Interviewer: What is the target, and where does the binder sit?

Designer: It is a bacterial phosphohydrolase. The site spans several strands, nearby loops and a little helix, and the binder is a 69-residue minibinder that faces it with two helices. All the structures and outcomes here are computed, and none is measured.

Interviewer: The target sequence is: MTSGPDTDPRAYPTRPWVGVGAIVIHAGRVLMVKRAKPPEQGKWSLPGGSLDLGETCAEAAIREVAEETGIVAEAVSVLTAVDRIDRDADGAVQYHYLLVDVVARYVSGEPVAGDDALEAAWIPVDRLDQHGIWDETRRVILMAAGIE

The starting binder is: NSLVEEYKEILEELEALSDELFERMQEIRATGGDPEEYQTLLKMWLAVLSAQVIVYRLLQKEKAAEAAQ

In silico complex, binder last:
Amino acid sequence: MTSGPDTDPRAYPTRPWVGVGAIVIHAGRVLMVKRAKPPEQGKWSLPGGSLDLGETCAEAAIREVAEETGIVAEAVSVLTAVDRIDRDADGAVQYHYLLVDVVARYVSGEPVAGDDALEAAWIPVDRLDQHGIWDETRRVILMAAGIE
Amino acid sequence: NSLVEEYKEILEELEALSDELFERMQEIRATGGDPEEYQTLLKMWLAVLSAQVIVYRLLQKEKAAEAAQ
Repeated sequence: MTSGPDTDPRAYPTRPWVGVGAIVIHAGRVLMVKRAKPPEQGKWSLPGGSLDLGETCAEAAIREVAEETGIVAEAVSVLTAVDRIDRDADGAVQYHYLLVDVVARYVSGEPVAGDDALEAAWIPVDRLDQHGIWDETRRVILMAAGIE
Repeated sequence: NSLVEEYKEILEELEALSDELFERMQEIRATGGDPEEYQTLLKMWLAVLSAQVIVYRLLQKEKAAEAAQ
């Protein structure tokens, strides 16, 4: 049985990846994207992606928001970090991300889904439980909104 | 429709306050100012965000009540 990431370069890593998520809340709604690719295919998540070499987390958050949704935003602060560790049926680490969540303010634009997203939309913060959102993503959004 | 208009006005005022807080935060960041003042402003900015979520919910509820008339 072979192991390792021969079809997905992010599976079975030799070290954790750093990911950045952007929390953009505007007029009571949070900017979300419906993922096009595994592991979260078909599920709503924060705009975001891998931190590029030479980028700050603030820069990555703003870049990913623009790329995935077309929205222009400005970074305000790093809010928190979350460990995402997914294990396969054998207990081996299949995915390992350190996810840094950046709160940003909306500047302009209307959401239009980019390359890595099936949909981009404003979702009311009080309806997050209706969209199959990962519990940790919901928690950090509510933390930013002062609810948890 | 006065409640709907009141909630819309409150959201506009909260947006203006959010902009003012953000501008002051950016000034402090740019000049290397007091980090305690920055953290206080950040907490205020986040509180405004929370208020927007609450008022948005109230607006949607009131709009639904008006549509049912």

Each candidate is compared with the baseline, the best design so far. Take E15I+Q52R, where Glu15 grazes the target's His26 and Gln52 its Gly28. Is that a help or a hindrance?

Designer: A large hindrance, by prediction. The candidate has no reliable placement on the target, so contacts can't tell us which replacement is responsible.

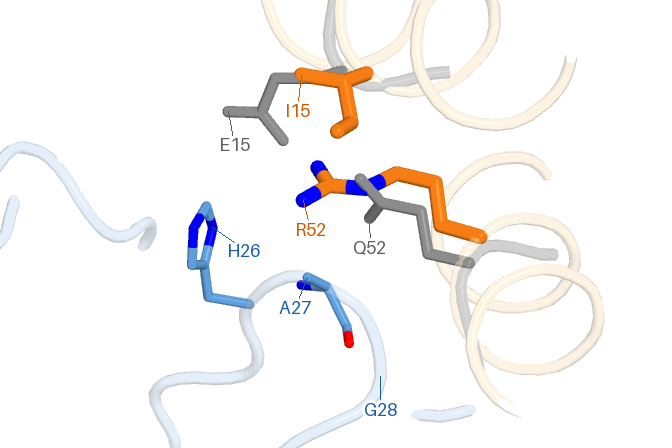
E15I+Q52R overlaid on the baseline pose near His26, Ala27 and Gly28, with old side chains gray, new ones orange and target residues blue. Dashes in these pictures mark polar contacts in a single prediction; the discussion ignores those that don't recur across predictions.

Interviewer: In L17I+R29K, Leu17 has no lasting target contact, while the binder's Arg29 hydrogen-bonds to the target's Val76 backbone. Stronger or weaker?

Designer: Predicted to be about on par, so the baseline stays. Neither new residue keeps steady contact, which suggests that hydrogen bond is dispensable.

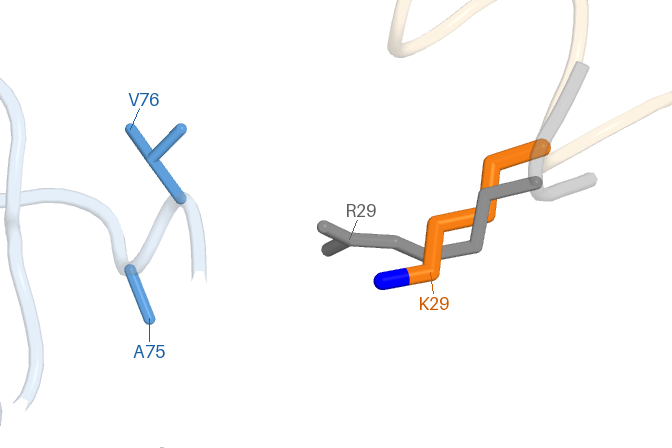
The binder's R29K beside the target's Ala75 and Val76.

Interviewer: For W45M+S50V, Trp45 lies against the target's Val76, Val103 and Arg105, and Ser50 hydrogen-bonds to its Ala145 backbone. A gain or a loss?

Designer: Seemingly a large loss, with no dependable pose predicted. Methionine lacks the broad ring and valine lacks the hydroxyl, so either could matter.

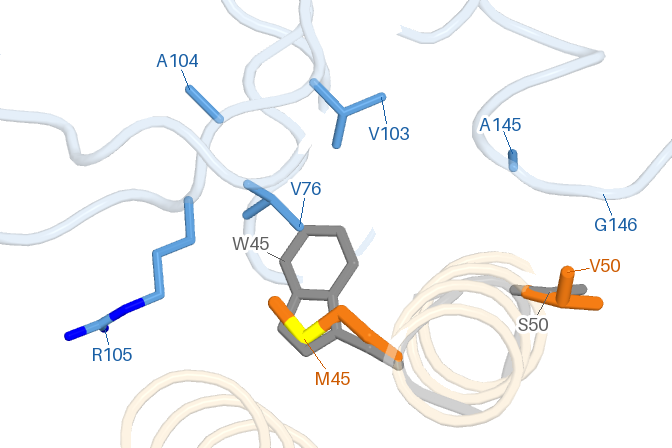
W45M+S50V with the target's Val76, Val103, Arg105 and Ala145.

Interviewer: S18L replaces a serine with no steady target contact. Is the target held more firmly?

Designer: Yes, more firmly in the prediction, and this becomes the baseline. Leu18 makes no steady contact either, though Glu15 gains a hydrogen bond to the target's His26. Leucine favors helices and may steady the first one, but the contacts don't establish that.

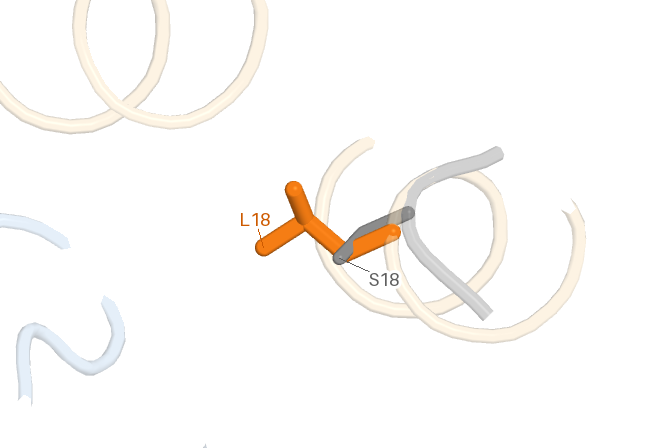
S18L, with no target residue close enough to draw.

Interviewer: Next is F22H+W45Y. Phe22 rests on the target's Glu74, Val76 and Arg105, and Trp45 on its Val76, Val103 and Arg105. Your verdict?

Designer: A predicted help, and both carry forward. Tyr45 keeps those three partners. His22 touches Glu74 and Val76 and adds a hydrogen bond to the target's Ala75 backbone. Glu15 gains a salt bridge with the target's Arg105 and hydrogen bonds to that residue and the Ala27 backbone, while Val53 leaves its Gly28. Keeping both rings while adding polar bonds may be the benefit, though I can't divide the credit.

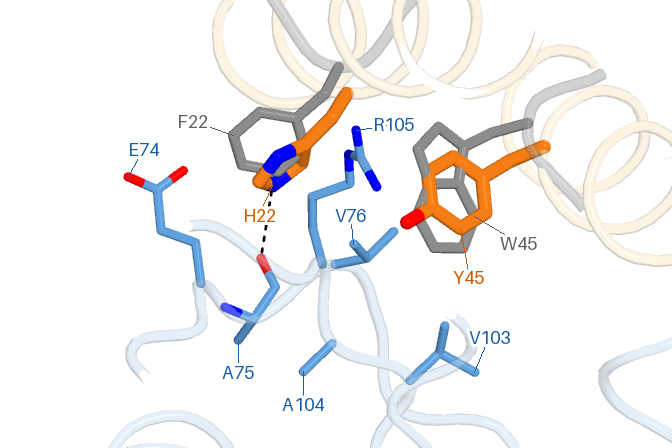
F22H+W45Y near the target's Glu74, Ala75, Val76, Val103 and Arg105.

Interviewer: Gln52 now touches the target's Ala27 and hydrogen-bonds to its backbone, and Tyr56 covers its Gly28, Arg29 and Pro124. Is Q52V+Y56D a stronger or weaker binder?

Designer: Much weaker, as modelled. Val52 touches Ala27 without the bond. Asp56 keeps Gly28 and forms a salt bridge with the target's Arg29, but misses Pro124. Leu11 also loses the target's Ala27, and Glu15 its His26. One new charge pair apparently can't make up for all that.

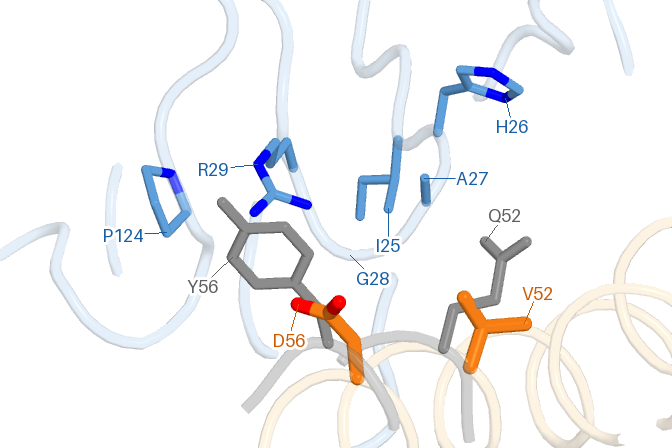
Q52V+Y56D by the target's Ala27, Gly28, Arg29 and Pro124.

Interviewer: In Y38W+Q52E, Tyr38 starts out hydrogen-bonded to the target's Val76 backbone, and Gln52 to its Ala27 backbone. Gain or loss?

Designer: A computed gain, and the pair joins the baseline. Trp38 trades its bond for packing on the target's Ser77. Glu52 bonds to the backbone of both Ala27 and Gly28, and His22 picks up the target's Arg105. A carboxylate can accept hydrogen bonds from neighboring backbone NH groups, which may suit this loop, though the tryptophan could contribute too.

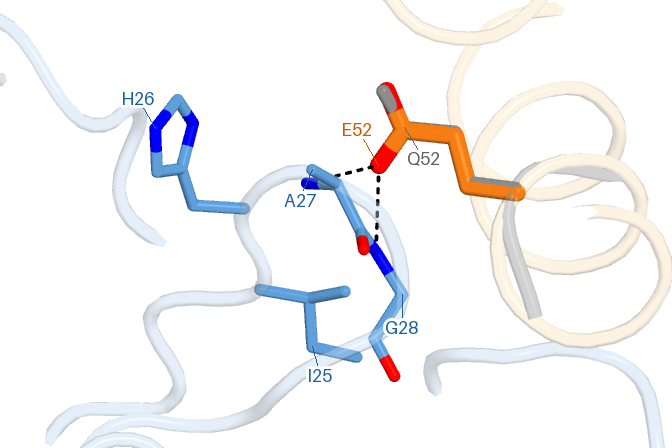
Q52E beside the target's His26, Ala27 and Gly28.

Interviewer: L49A replaces the leucine resting on the target's Ile25. Does that give a firmer hold?

Designer: No, the expected hold is less firm. Ala49 still touches Ile25, and Ser50 gains the target's Gly146, but a methyl group probably fills this hydrophobic spot less well than leucine.

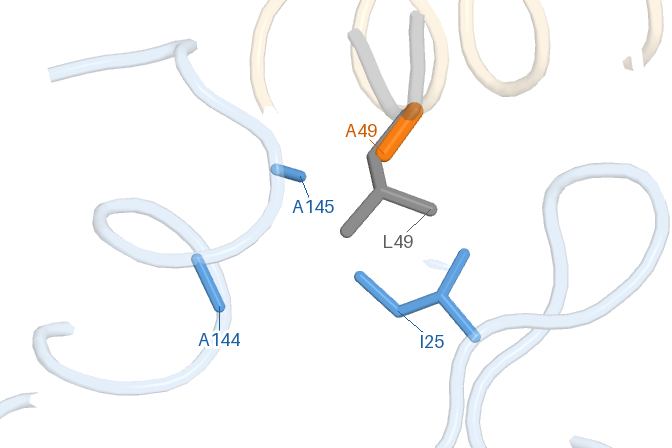
L49A with the target's Ile25, Ala144 and Ala145.

Interviewer: What about Y45L+E52M? Tyr45 sits on the target's Val76 and Arg105, and Glu52 bonds to the Ala27 and Gly28 backbone.

Designer: A large predicted hindrance, leaving no trustworthy pose. The ring and the carboxylate go together, and nonpolar stand-ins presumably can't do both jobs.

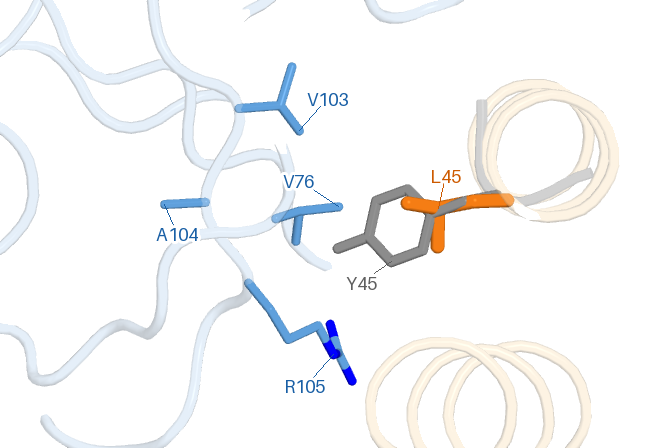
Y45L overlaid on the baseline pose near the target's Val76, Val103 and Arg105.

Interviewer: For E15V+R57H, Glu15 bonds to the target's His26, Ala27 and Arg105, and Arg57 leans on its Asp126. Stronger or weaker?

Designer: Predicted to be far weaker. Val15 only packs against His26 and Ala27. His57 hydrogen-bonds to Asp126 and His22 to Arg105, but Leu18 and Tyr45 lose their contact with Arg105, and Glu52 its packing on Ala27. I suspect the missing glutamate bonds, though two things change.

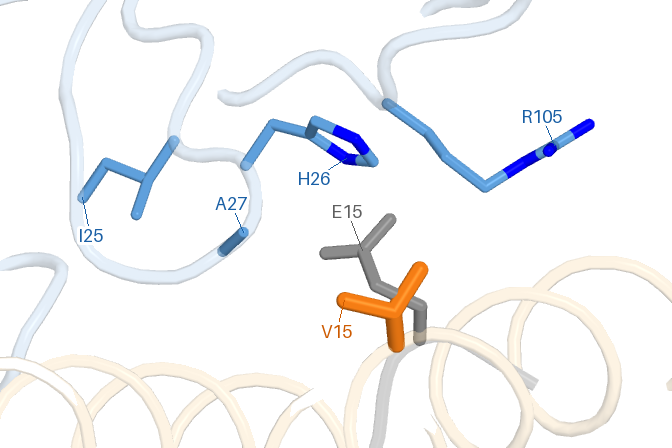
E15V near the target's His26, Ala27 and Arg105.

Interviewer: E15R+E52D alters both glutamates that bond to the target's Ala27 region, with Glu15 also paired to its Arg105. Gain or loss?

Designer: Seemingly a heavy loss, and the prediction settles on no clear pose. Arg15 would put positive charge near Arg105, and the shorter Asp52 might not reach the loop, but both explanations are inferences.

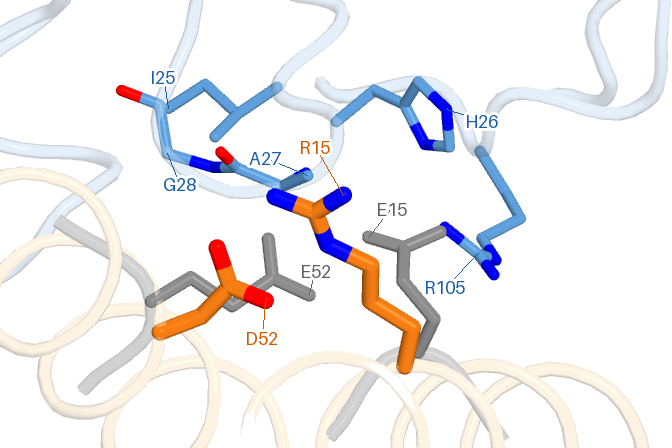
E15R+E52D overlaid on the baseline pose by the target's His26, Ala27, Gly28 and Arg105.

Interviewer: With E15Q+L49Q, we replace that same Glu15 and the leucine on the target's Ile25. Is the target bound more firmly?

Designer: No, less firmly, as computed. Gln15 keeps only its packing on the target's His26. Gln49 touches Ile25 and bonds to the target's Ala144 backbone. Ser50 trades its bond to the target's Ala145 for contact with Gly146, Glu52 loses its bond to Gly28, and Arg57 leaves Asp126. The one new bond seems a poor exchange.

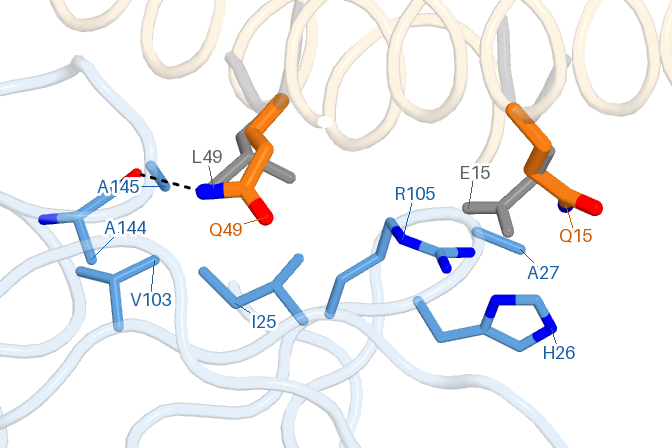
E15Q+L49Q with the target's Ile25, His26, Arg105 and Ala144.

Interviewer: In L11A+Y56H, Leu11 touches the target's Ala27, and Tyr56 its Gly28, Arg29 and Pro124. Help or hindrance?

Designer: A predicted hindrance. Ala11 loses steady contact, and His56 touches only Ala27 and Gly28. Glu15 and Glu52 both lose their bonds to Ala27, and Glu15 its packing on the target's His26, although Ser50 gains Gly146. The larger side chains may help seat this loop against the glutamates.

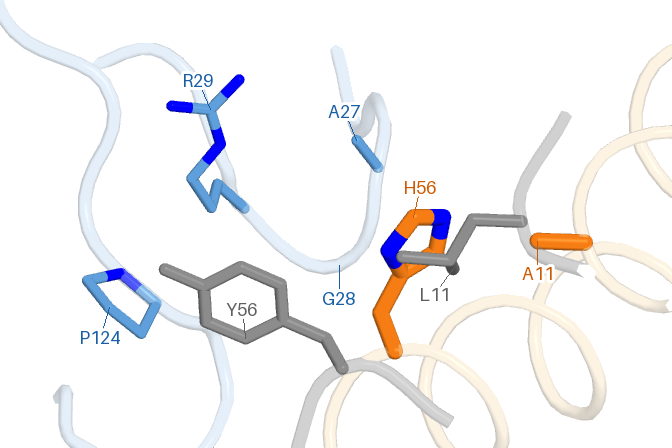
L11A+Y56H around the target's Ala27, Gly28, Arg29 and Pro124.

Interviewer: Consider Y45D+V53I. Tyr45 lies on the target's Val76 and Arg105, and Val53 on its Val125 and Ile147. Stronger or weaker?

Designer: Far weaker by prediction, with no credible pose. Aspartate might seem a partner for Arg105, but every candidate without a ring at position 45 loses its pose. Each also carries another replacement, so that is only suggestive.

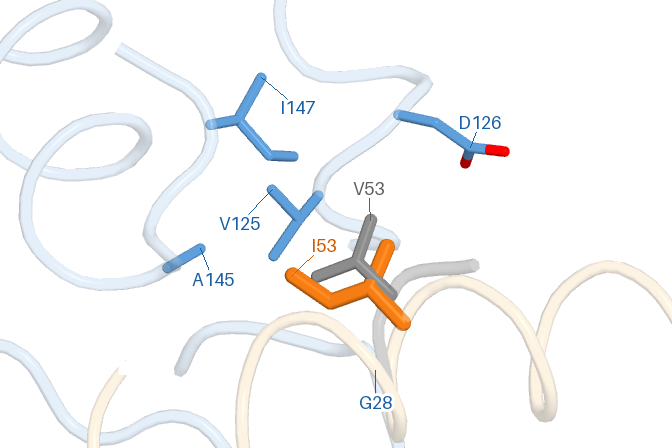
V53I near the target's Val125, Ala145 and Ile147.

Interviewer: E15V+V53L changes that valine and the glutamate bonded to the target's His26, Ala27 and Arg105. Gain or loss?

Designer: A large modelled loss. Val15 merely brushes His26. Leu53 touches the target's Gly28, Val125 and Ala145 but not Ile147. Tyr56 gains Ala27, while Leu18 and Tyr45 leave Arg105 and Trp38 leaves the target's Ser77. The extra bulk may shift the binder, but losing the glutamate could be enough.

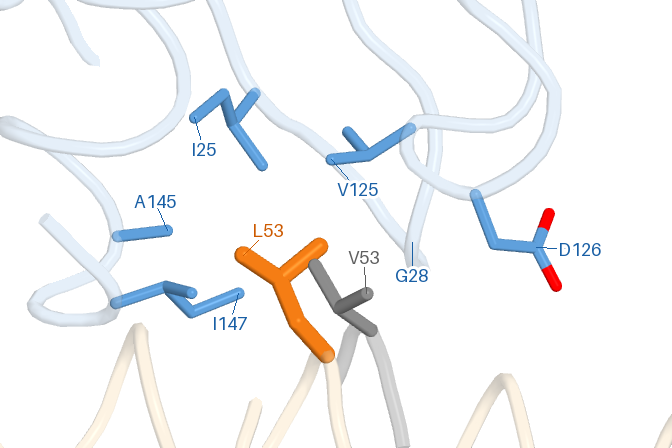
V53L among the target's Gly28, Val125, Ala145 and Ile147.

Interviewer: And E15Q alone, starting from those same bonds to His26, Ala27 and Arg105? A firmer hold?

Designer: No, a looser one is predicted. Gln15 still packs on His26, and its backbone still bonds to Arg105, but the salt bridge and the other hydrogen bonds disappear. His22 also loses Arg105. Glutamine is nearly glutamate's shape, so this points to the negative charge itself.

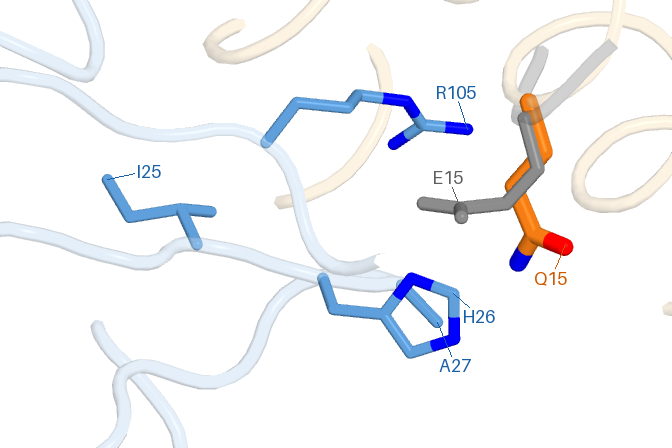
E15Q beside the target's His26, Ala27 and Arg105.

Interviewer: In H22F+R57D, His22 touches the target's Glu74, Val76 and Arg105 and bonds to its Ala75 backbone, while Arg57 rests on its Asp126. Your verdict?

Designer: A hindrance, in the prediction. Phe22 keeps the packing but can't make the bond, and Asp57 brings a like charge close to Asp126. Glu15 and Leu18 also lose their hold on Arg105. Repulsion and the lost bond are both plausible causes.

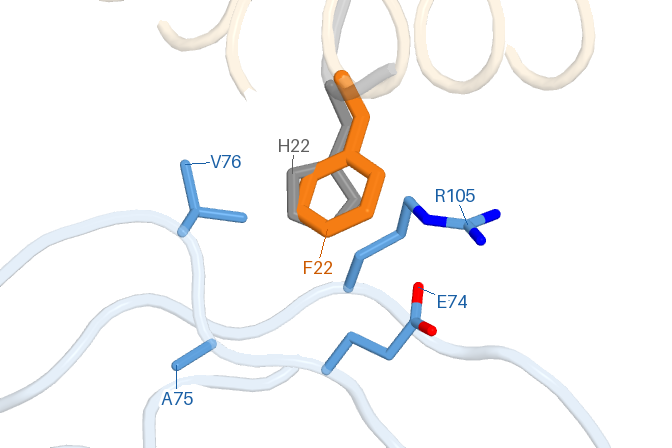
H22F with the target's Glu74, Ala75, Val76 and Arg105.

Interviewer: Which design comes out best overall?

Designer: The one carrying S18L+F22H+Y38W+W45Y+Q52E. It is predicted to bind far better than the start, with a confidently modelled interface.

Its sequence is: NSLVEEYKEILEELEALLDELHERMQEIRATGGDPEEWQTLLKMYLAVLSAEVIVYRLLQKEKAAEAAQ

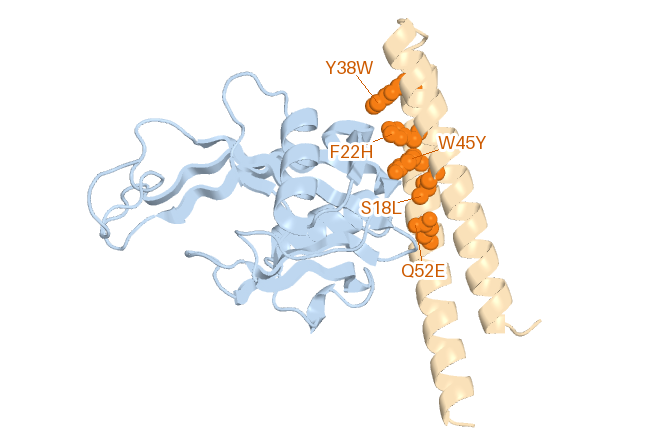
The whole final complex, with the target pale blue, the binder pale orange and side chains that differ from the start as orange spheres.

Interviewer: So what does this target want from a binder?

Designer: The predictions favor acidic partners for the target's Arg105: Asp19 and especially Glu15, which also bonds to His26 and Ala27. They favor a second glutamate at binder position 52 for the Ala27 and Gly28 backbone. Over the target's Val76 and Arg105, they favor an aromatic ring at position 45 and a hydrogen-bonding ring at 22, with Leu18 alongside and Trp38 on the target's Ser77.

The best design also has Leu49 filling the space over the target's Ile25, a compact Val53 on its Val125 and Ile147, and Ser50 bonded to its Ala145. Leu11 and the broad Tyr56 cover the target's loop around Ala27.

The predictions most directly discourage removing the charge at binder position 15 or shrinking Leu49. With less certainty, because the replacements come in pairs, they discourage losing the rings at 45 and 56, making 52 nonpolar, and placing an acid at 57 beside the target's Asp126.